Side-chain changes in a minibinder against Sm D2

The target was the small nuclear ribonucleoprotein Sm D2, from Amniota.

Target sequence: MSLLNKPKSEMTPEELQKREKEEFNMGPLSVLTQSVKNNTQVLINCRNNKKLLGRVKAFDRHCNMVLENVKEMWTEVPKSGKGKKKSKPVNKDRYISKMFLRGDSVIVVLRNPLIAGK

Starting binder sequence: EPPYTAEELAAYLEGNYQRVKGSKEDRQALKEFLEWLLIVLPNNKPKYLEYKREIRKTIKKLEQ

Computed backbone of the complex, before any changes:
Amino acid sequence: MSLLNKPKSEMTPEELQKREKEEFNMGPLSVLTQSVKNNTQVLINCRNNKKLLGRVKAFDRHCNMVLENVKEMWTEVPKSGKGKKKSKPVNKDRYISKMFLRGDSVIVVLRNPLIAGK
Amino acid sequence: EPPYTAEELAAYLEGNYQRVKGSKEDRQALKEFLEWLLIVLPNNKPKYLEYKREIRKTIKKLEQ
């Protein structure tokens, strides 16, 4: 029986702890909840091959979300190899202060596993 | 230092796996993303090696 369907106000401390473990097993929704509550960064892989690193301001059950302070990362292959001597991929990024992301574009949501600068 | 335990990462990966397991296209996209993670995560700490172990397990599930 899932504790996710029970109001937290009716839970004992033991049930609250167990519910938190269940929330980790919900994947993207648990990560989005944590981002809103704790202002943590999430790493999102989208169907358009772009990776987004940002903080979630709001979201719904379908992973539609408003993101803030987003670093959007992707790889481009410069022009066809015929016009240049070779077509090596180039890593690109840009900053987006605030954006809306449709949940149907989301493949992966993960709490940022990287440690900056170490 | 890595921000969470390998057990926490495994739970996150399981949730993402459950979201995508019903679509061959989405499973492939998750697999490619995890392969990218294997490249970008460092090898210089035991915790990151533990992360990579969990990531490889998930990749194997996606290949089946």
């Amino acid at each position: 029986m899932s504790l996710l369907n029970k109001p937290k106000s009716e839970m004992t401390p033991e049930e609250l702890q167990k519910r938190e473990k269940e929330e980790f097993n919900m994947g993207p929704l648990s990560v989005l909840t944590q981002s809103v509550k704790n202002n943590t960064q999430v790493l999102i892989n989208c169907r358009n091959n772009k990776k987004l690193l940002g903080r979630v301001k709001a979201f719904d059950r379908h992973c539609n979300m408003v993101l803030e302070n987003v670093k959007e990362m992707w790889t481009e292959v410069p022009k066809s190899g015929k016009g240049k001597k070779k077509s090596k991929p180039v890593n690109k990024d840009r900053y987006i202060s605030k954006m809306f992301l449709r949940g149907d574009s989301v493949i992966v949501v993960l709490r940022n596993p990287l440690i900056a600068g170490k | 230092e890595p921000p969470y335990t390998a057990e926490e990462l495994a739970a996150y990966l399981e949730g993402n796996y459950q979201r995508v397991k019903g679509s061959k296209e989405d499973r492939q996209a998750l697999k490619e993303f995890l392969e990218w993670l294997l490249i970008v995560l460092p090898n210089n700490k035991p915790k990151y090696l533990e992360y990579k172990r969990e990531i490889r397990k998930t990749i194997k599930k996606l290949e089946q």

Nothing was measured experimentally; all structures and binding effects are computational predictions.

The first candidate, Y12D, was predicted to outperform the starting design by a wide margin. In the binder's first helix, Y12 had rested against target V31 and L110 and formed a hydrogen bond with target Q34. The aspartate kept the V31 contact and exchanged the others for a salt bridge with target R111 and a hydrogen bond to its backbone. Elsewhere, binder Y4 gained contact with target N112, and binder L37 met target P113 as binder P3 left it. An acidic side chain apparently suited the neighborhood of the arginine better than a bulky ring. Y12D was carried forward.

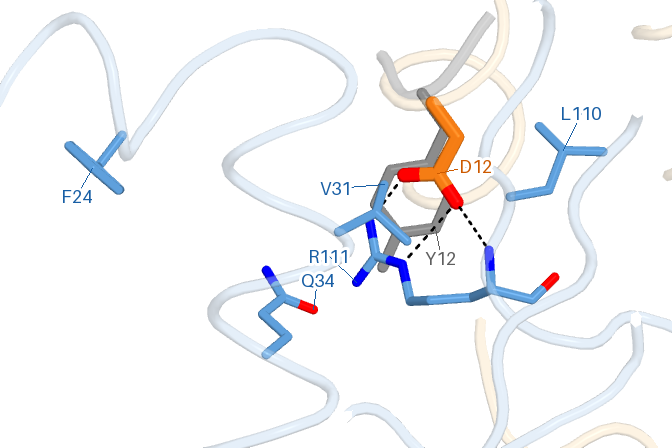
Y12D, with the old side chain in gray, the new one in orange and target F24, V31, Q34, L110 and R111 in blue. These views use one predicted model apiece and draw its polar contacts as dashes; some don't hold up in repeat predictions, and the text doesn't count them.

There was reason to expect that F33Y made binding far weaker than in the best design so far. F33, in the binder's second helix, had nestled among target strand residues L43, N45, K51, V108 and L110. With tyrosine there, the binder could not be placed reliably. The added hydroxyl may have lacked room or a hydrogen-bonding partner.

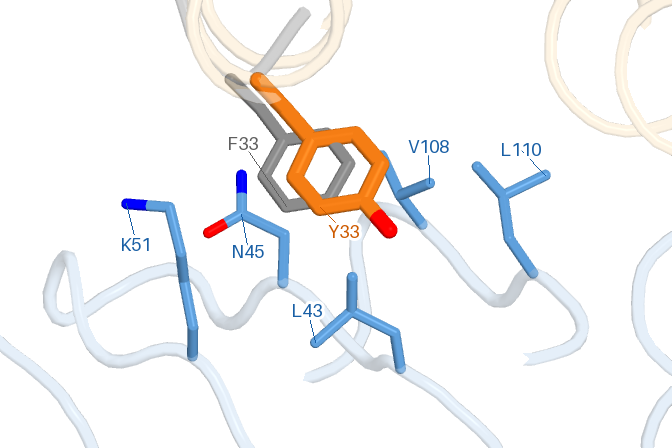
F33Y with target L43, N45, K51, V108 and L110.

Carrying V20F, the binder was impaired in predicted binding relative to the best design so far. V20, in its first helix, had only grazed target I107, whereas phenylalanine lay against target P28, V106 and I107. The wider contact did not explain the decline, although fitting a large ring there may have carried a cost.

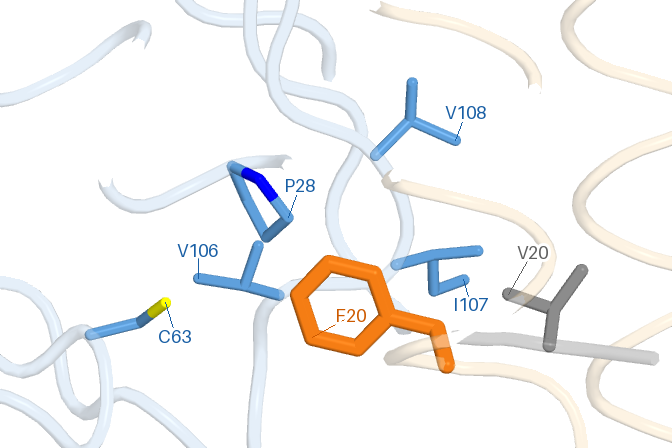
V20F near target P28, V106 and I107.

Following P3G, the binder was expected to bind about as strongly as before. P3, in its N-terminal loop, had brushed target N112 and I115, and glycine made no lasting contact. Hydrogen bonds from binder Y4 and D12 to the backbone of target R111 also disappeared, suggesting that neither they nor the proline were essential in this setting. The mutation was not kept.

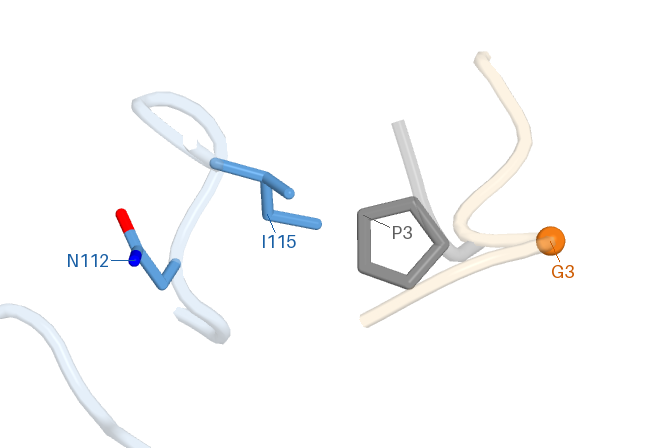
P3G beside target N112 and I115.

E8L, when placed in the best design so far, shifted predicted binding unfavorably. E8, in the binder's first helix, had engaged target R111 through packing, a salt bridge and a hydrogen bond from its own backbone. Leucine scarcely reached the arginine, and binder Y4 and D12 lost their bonds to its backbone. Since P3G had shed those same bonds without evident harm, the missing glutamate interactions were the likelier cause.

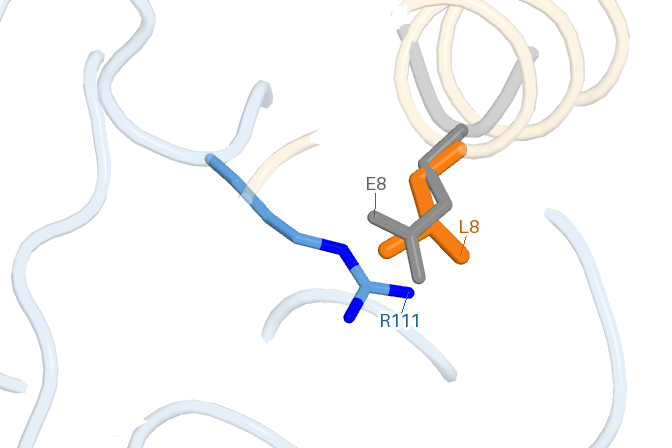
E8L beside target R111.

After F33W, the binder was predicted to hold the target far more loosely than the best design so far did. The phenylalanine's fit against target L43, N45, K51, V108 and L110 gave way to a complex with no dependable arrangement. Tryptophan, like tyrosine, is aromatic but larger and partly polar, so aromatic character alone seemed insufficient for this site.

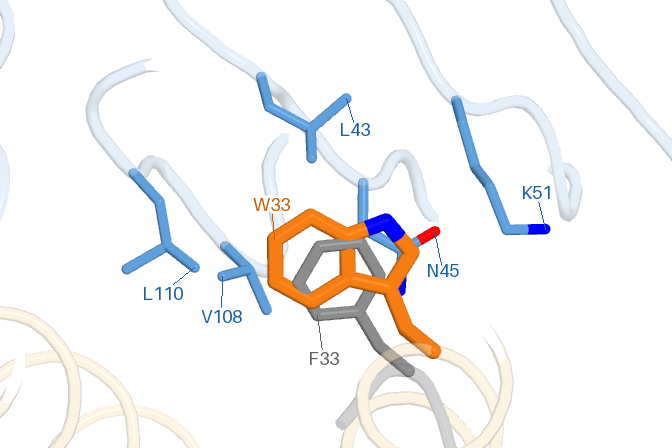
F33W among target L43, N45, K51, V108 and L110.

Set against the D12V candidate, the best design so far was predicted to be much the better binder. Binder D12 had touched target V31 and made both a salt bridge and a hydrogen bond with target R111; with valine, no trustworthy binding geometry emerged. A valine side chain can make neither polar interaction, and its branching near the backbone is also less than ideal in a helix.

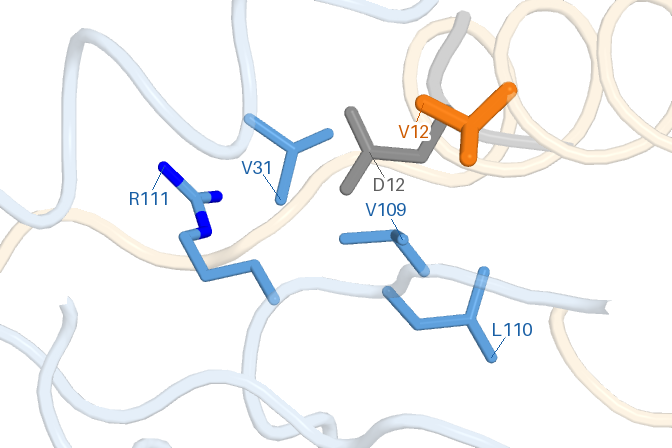
D12V with target V31, V109, L110 and R111.

The calculations gave reason to expect that E1S made binding stronger. The glutamate at the binder's N-terminus had only skimmed target I115, and serine had no persistent partner. In the rest of the binder, K47 gained contact with target A116, and Y48 settled against target L114 and bonded to its backbone, while Y4 and D12 lost their hydrogen bonds to the backbone of target R111. The serine's own contacts did not explain the benefit, which may have come from a small repositioning along the target's C-terminal loop. E1S was carried forward alongside Y12D.

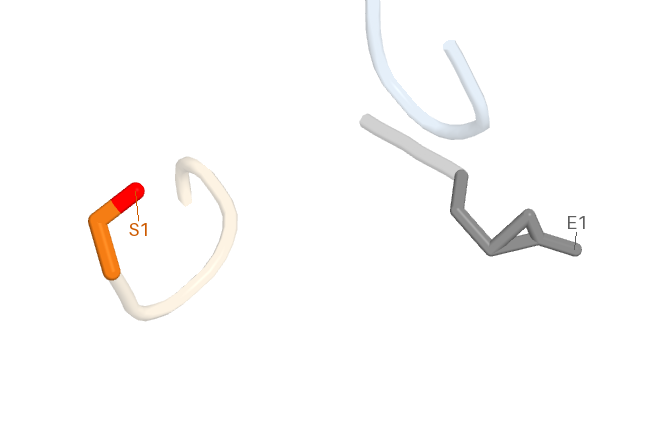
E1S, with the old binder laid onto the new pose and no target residue close enough to be drawn.

With Y51M, the binder showed poorer computed binding than the best design so far. Y51, in its third helix, had leaned on target P113 and A116. Methionine retained only the alanine, and binder Y48 no longer packed against target L114. Aromatic rings often sit well against proline, and a flexible methionine probably could not offer the same flat surface.

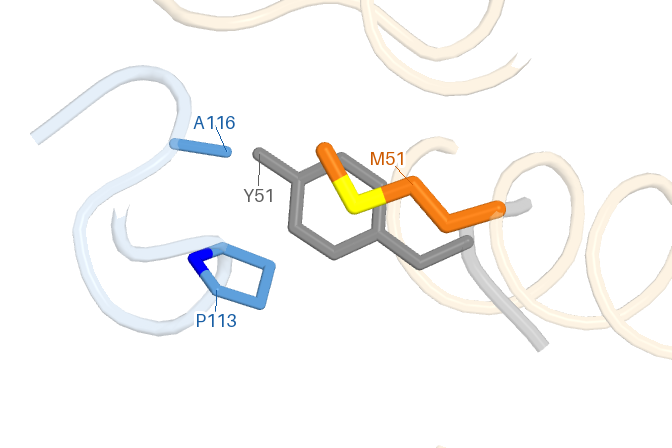
Y51M beside target P113 and A116.

Following D12E, the binder was predicted to bind more strongly than the best design so far. Both acids touched target V31, but where aspartate had formed a salt bridge with target R111, glutamate formed a hydrogen bond to that residue's backbone. Binder P2 also gained contact with target N38 and bonded through its own backbone to target R111, while binder E8 stopped packing against the arginine. The extra methylene group may have allowed a better arrangement of this whole polar cluster, even without the salt bridge. D12E was carried forward with E1S.

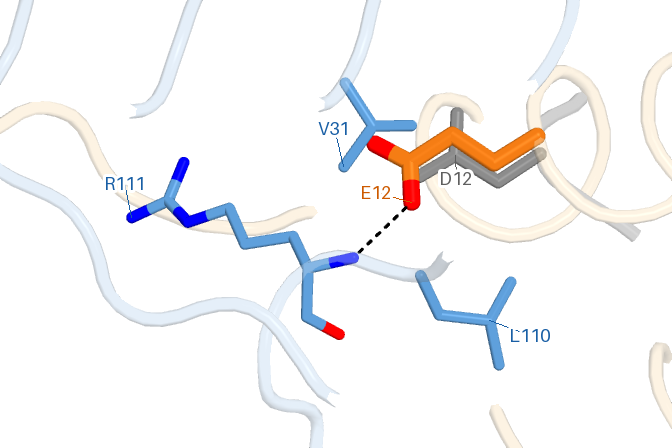
D12E with target V31, L110 and R111.

W36E, introduced into the best design so far, shifted modelled binding sharply for the worse. W36, in the binder's second helix, had covered target L43 and K51, and the glutamate candidate found no well-defined position on the target. Although an acid could in principle pair with the lysine, this patch appeared to need a broad surface against the leucine and the lysine's hydrocarbon stem.

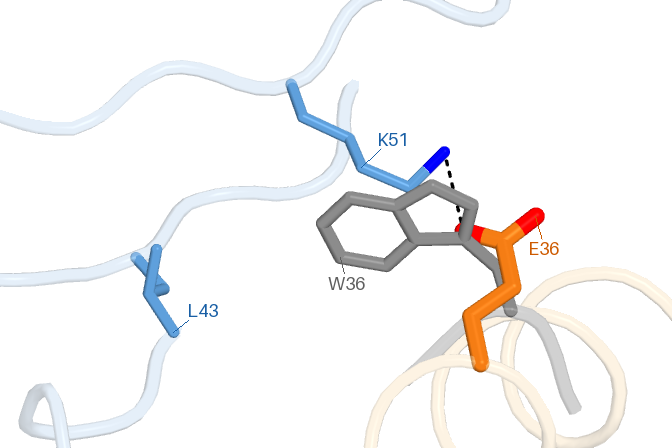
W36E beside target L43 and K51.

After L37F, the binder's predicted grip was much looser than that of the best design so far. L37, in the second helix, had contacted target P113, and phenylalanine reached target L43 and L110 as well. Binder E8 and E12 gained salt bridges with target R111, but binder P2 lost its hydrogen bond to that residue, and binder Y4 and Y48 parted from target N112 and A116, respectively. The larger ring may have acted as a wedge, adding local contact while disturbing the fit farther away.

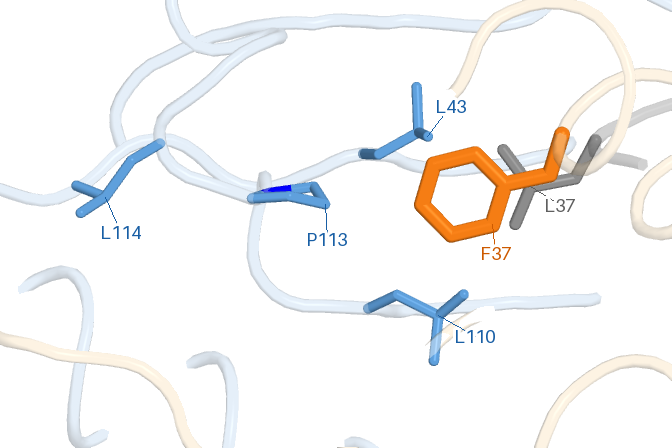
L37F among target L43, L110, P113 and L114.

Had D26L gone ahead, it would have given a weaker predicted binder than the best design so far. D26, in the binder's second helix, had formed a salt bridge with R47 in a target loop. Leucine lay against target I107 instead, and this nonpolar contact apparently did not repay the loss of the charge pair.

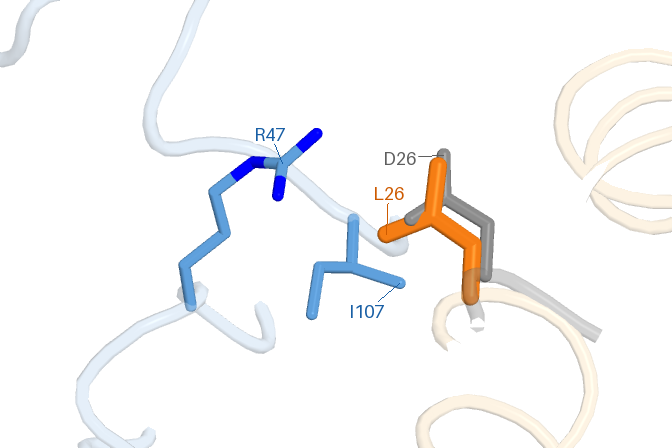
D26L with target R47 and I107.

R19P was expected to make binding far weaker. R19, in the binder's first helix, had rested on target P28 and donated hydrogen bonds to the backbone of target V106 and I107. The proline candidate could not be positioned with any certainty. Proline cannot donate such bonds and tends to disrupt helices, so lost contacts, a distorted helix or both could have been responsible.

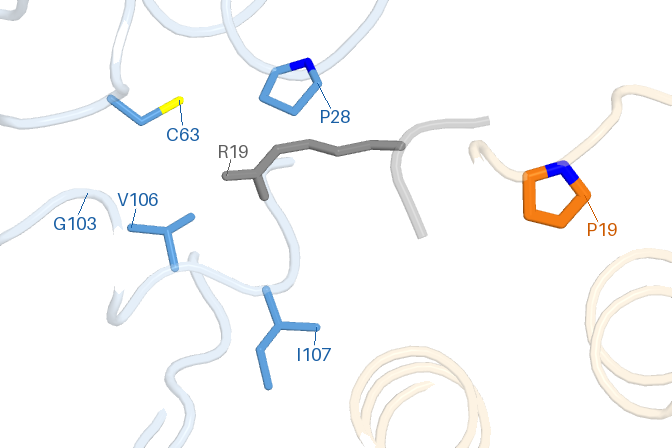
R19P, laid onto the earlier design's pose, near target P28, V106 and I107.

Carrying F33E, the binder was severely impaired in predicted binding compared with the best design so far. No credible bound arrangement replaced the one in which phenylalanine had met target L43, N45, K51, V108 and L110. Burying a carboxylate among the leucines and valine would probably be costly despite the nearby lysine. Together with the tyrosine and tryptophan candidates, this pointed to a site selective for both shape and nonpolar character.

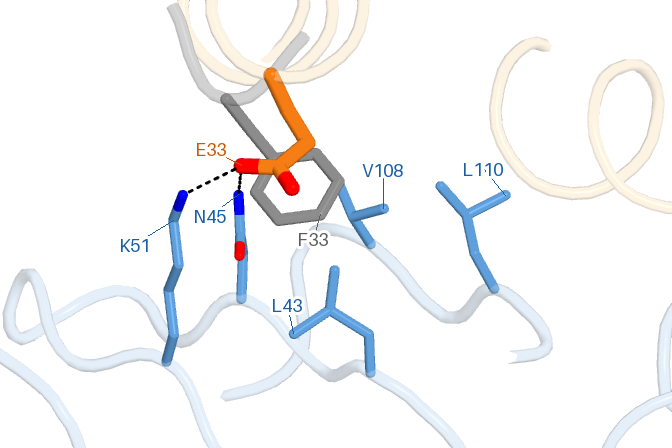
F33E with target L43, N45, K51, V108 and L110.

Following N16M, the binder was computed to bind far more weakly. N16, in its first helix, had touched target V108 and formed a hydrogen bond with the backbone of target V109. Methionine kept the V108 contact and added target L110, but gave up the bond. Binder Y4 traded target N112 for L110, and binder P2 lost its links to target N38 and R111. New salt bridges from binder E8 and E12 to target R111 did not compensate. A compact amide seemed to suit this strand better than extra nonpolar surface.

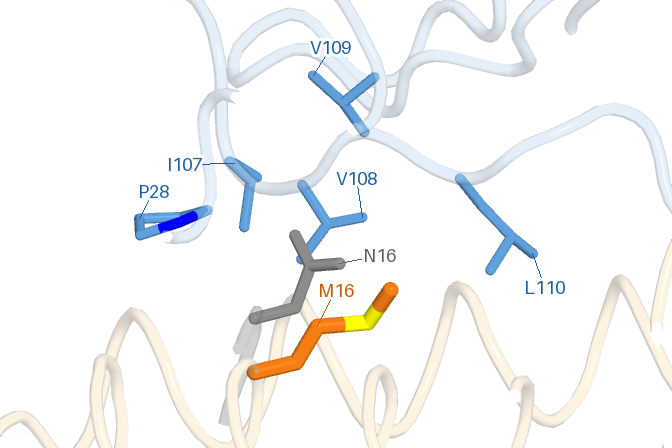
N16M near target V108, V109 and L110.

N16K, when placed in the best design so far, caused a large unfavorable shift in predicted binding. Like asparagine, lysine contacted target V108 and bonded to the backbone of target V109, so that bond alone was not enough. Binder W36 gained contact with target M73, but binder P2 again lost target N38 and R111, and binder Y4 lost target N112. These shared losses suggested that lysine and methionine, both longer than asparagine, displaced the binder's N-terminal loop.

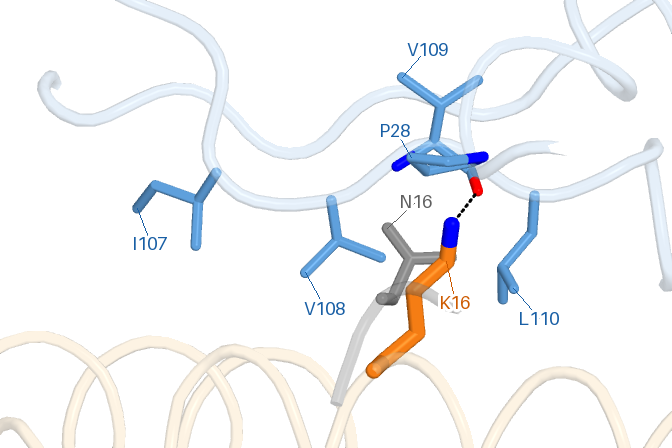
N16K near target V108, V109 and L110.

After K45R, the binder was predicted to hold the target about as tightly as the best design so far did. K45, in the loop before the binder's third helix, had lain against target G117, and arginine formed a hydrogen bond to that residue's backbone instead. Either basic side chain seemed acceptable so near the end of the target chain, and the mutation was not kept.

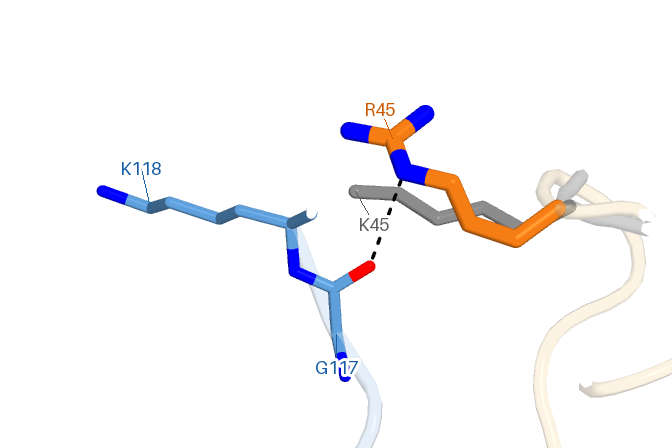
K45R beside target G117 and K118.

The best design overall carried E1S/Y12E relative to the start, with position 12 having passed through aspartate. It was predicted to bind far better than the starting design, and its interface was modelled with confidence.

Final binder sequence: SPPYTAEELAAELEGNYQRVKGSKEDRQALKEFLEWLLIVLPNNKPKYLEYKREIRKTIKKLEQ

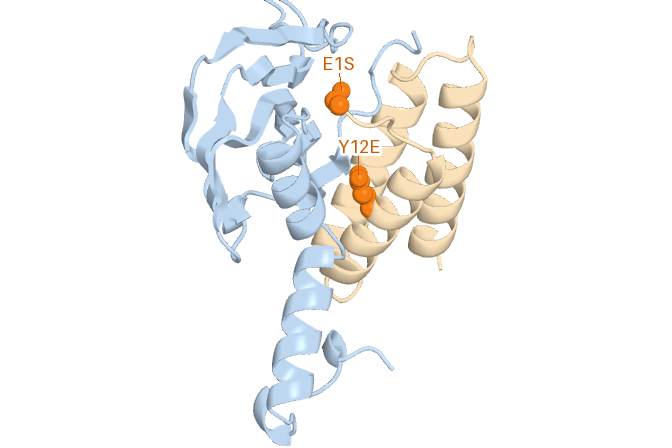
The whole final complex, with the target in pale blue, the binder in pale orange and the E1S/Y12E side chains as orange spheres.

For this target, the predictions favored a closely fitted nonpolar center: binder F33 against the strand surface around target L43, V108 and L110, binder W36 over target L43 and K51, and binder L37 and Y51 against target P113. Around it they favored specific polar side chains, with binder N16 and R19 bonding to the target backbone at V109 and at V106 and I107, respectively, and binder D26 pairing with target R47. Near target R111 they preferred glutamate to leucine at binder position 8 and an acid at position 12, with glutamate ahead of aspartate. Serine was preferred to glutamate at binder position 1, while positions 3 and 45 tolerated the changes tried.

The predictions argued against larger or more polar replacements for binder F33, an acid at 36, proline at 19, methionine at 51, long side chains at 16, phenylalanine at 20 or 37, and nonpolar substitutes for the acids at 8, 12 and 26. Several candidates gained contacts and still lost predicted affinity, so matching the size and polarity of each site appeared to matter more than touching more of the target.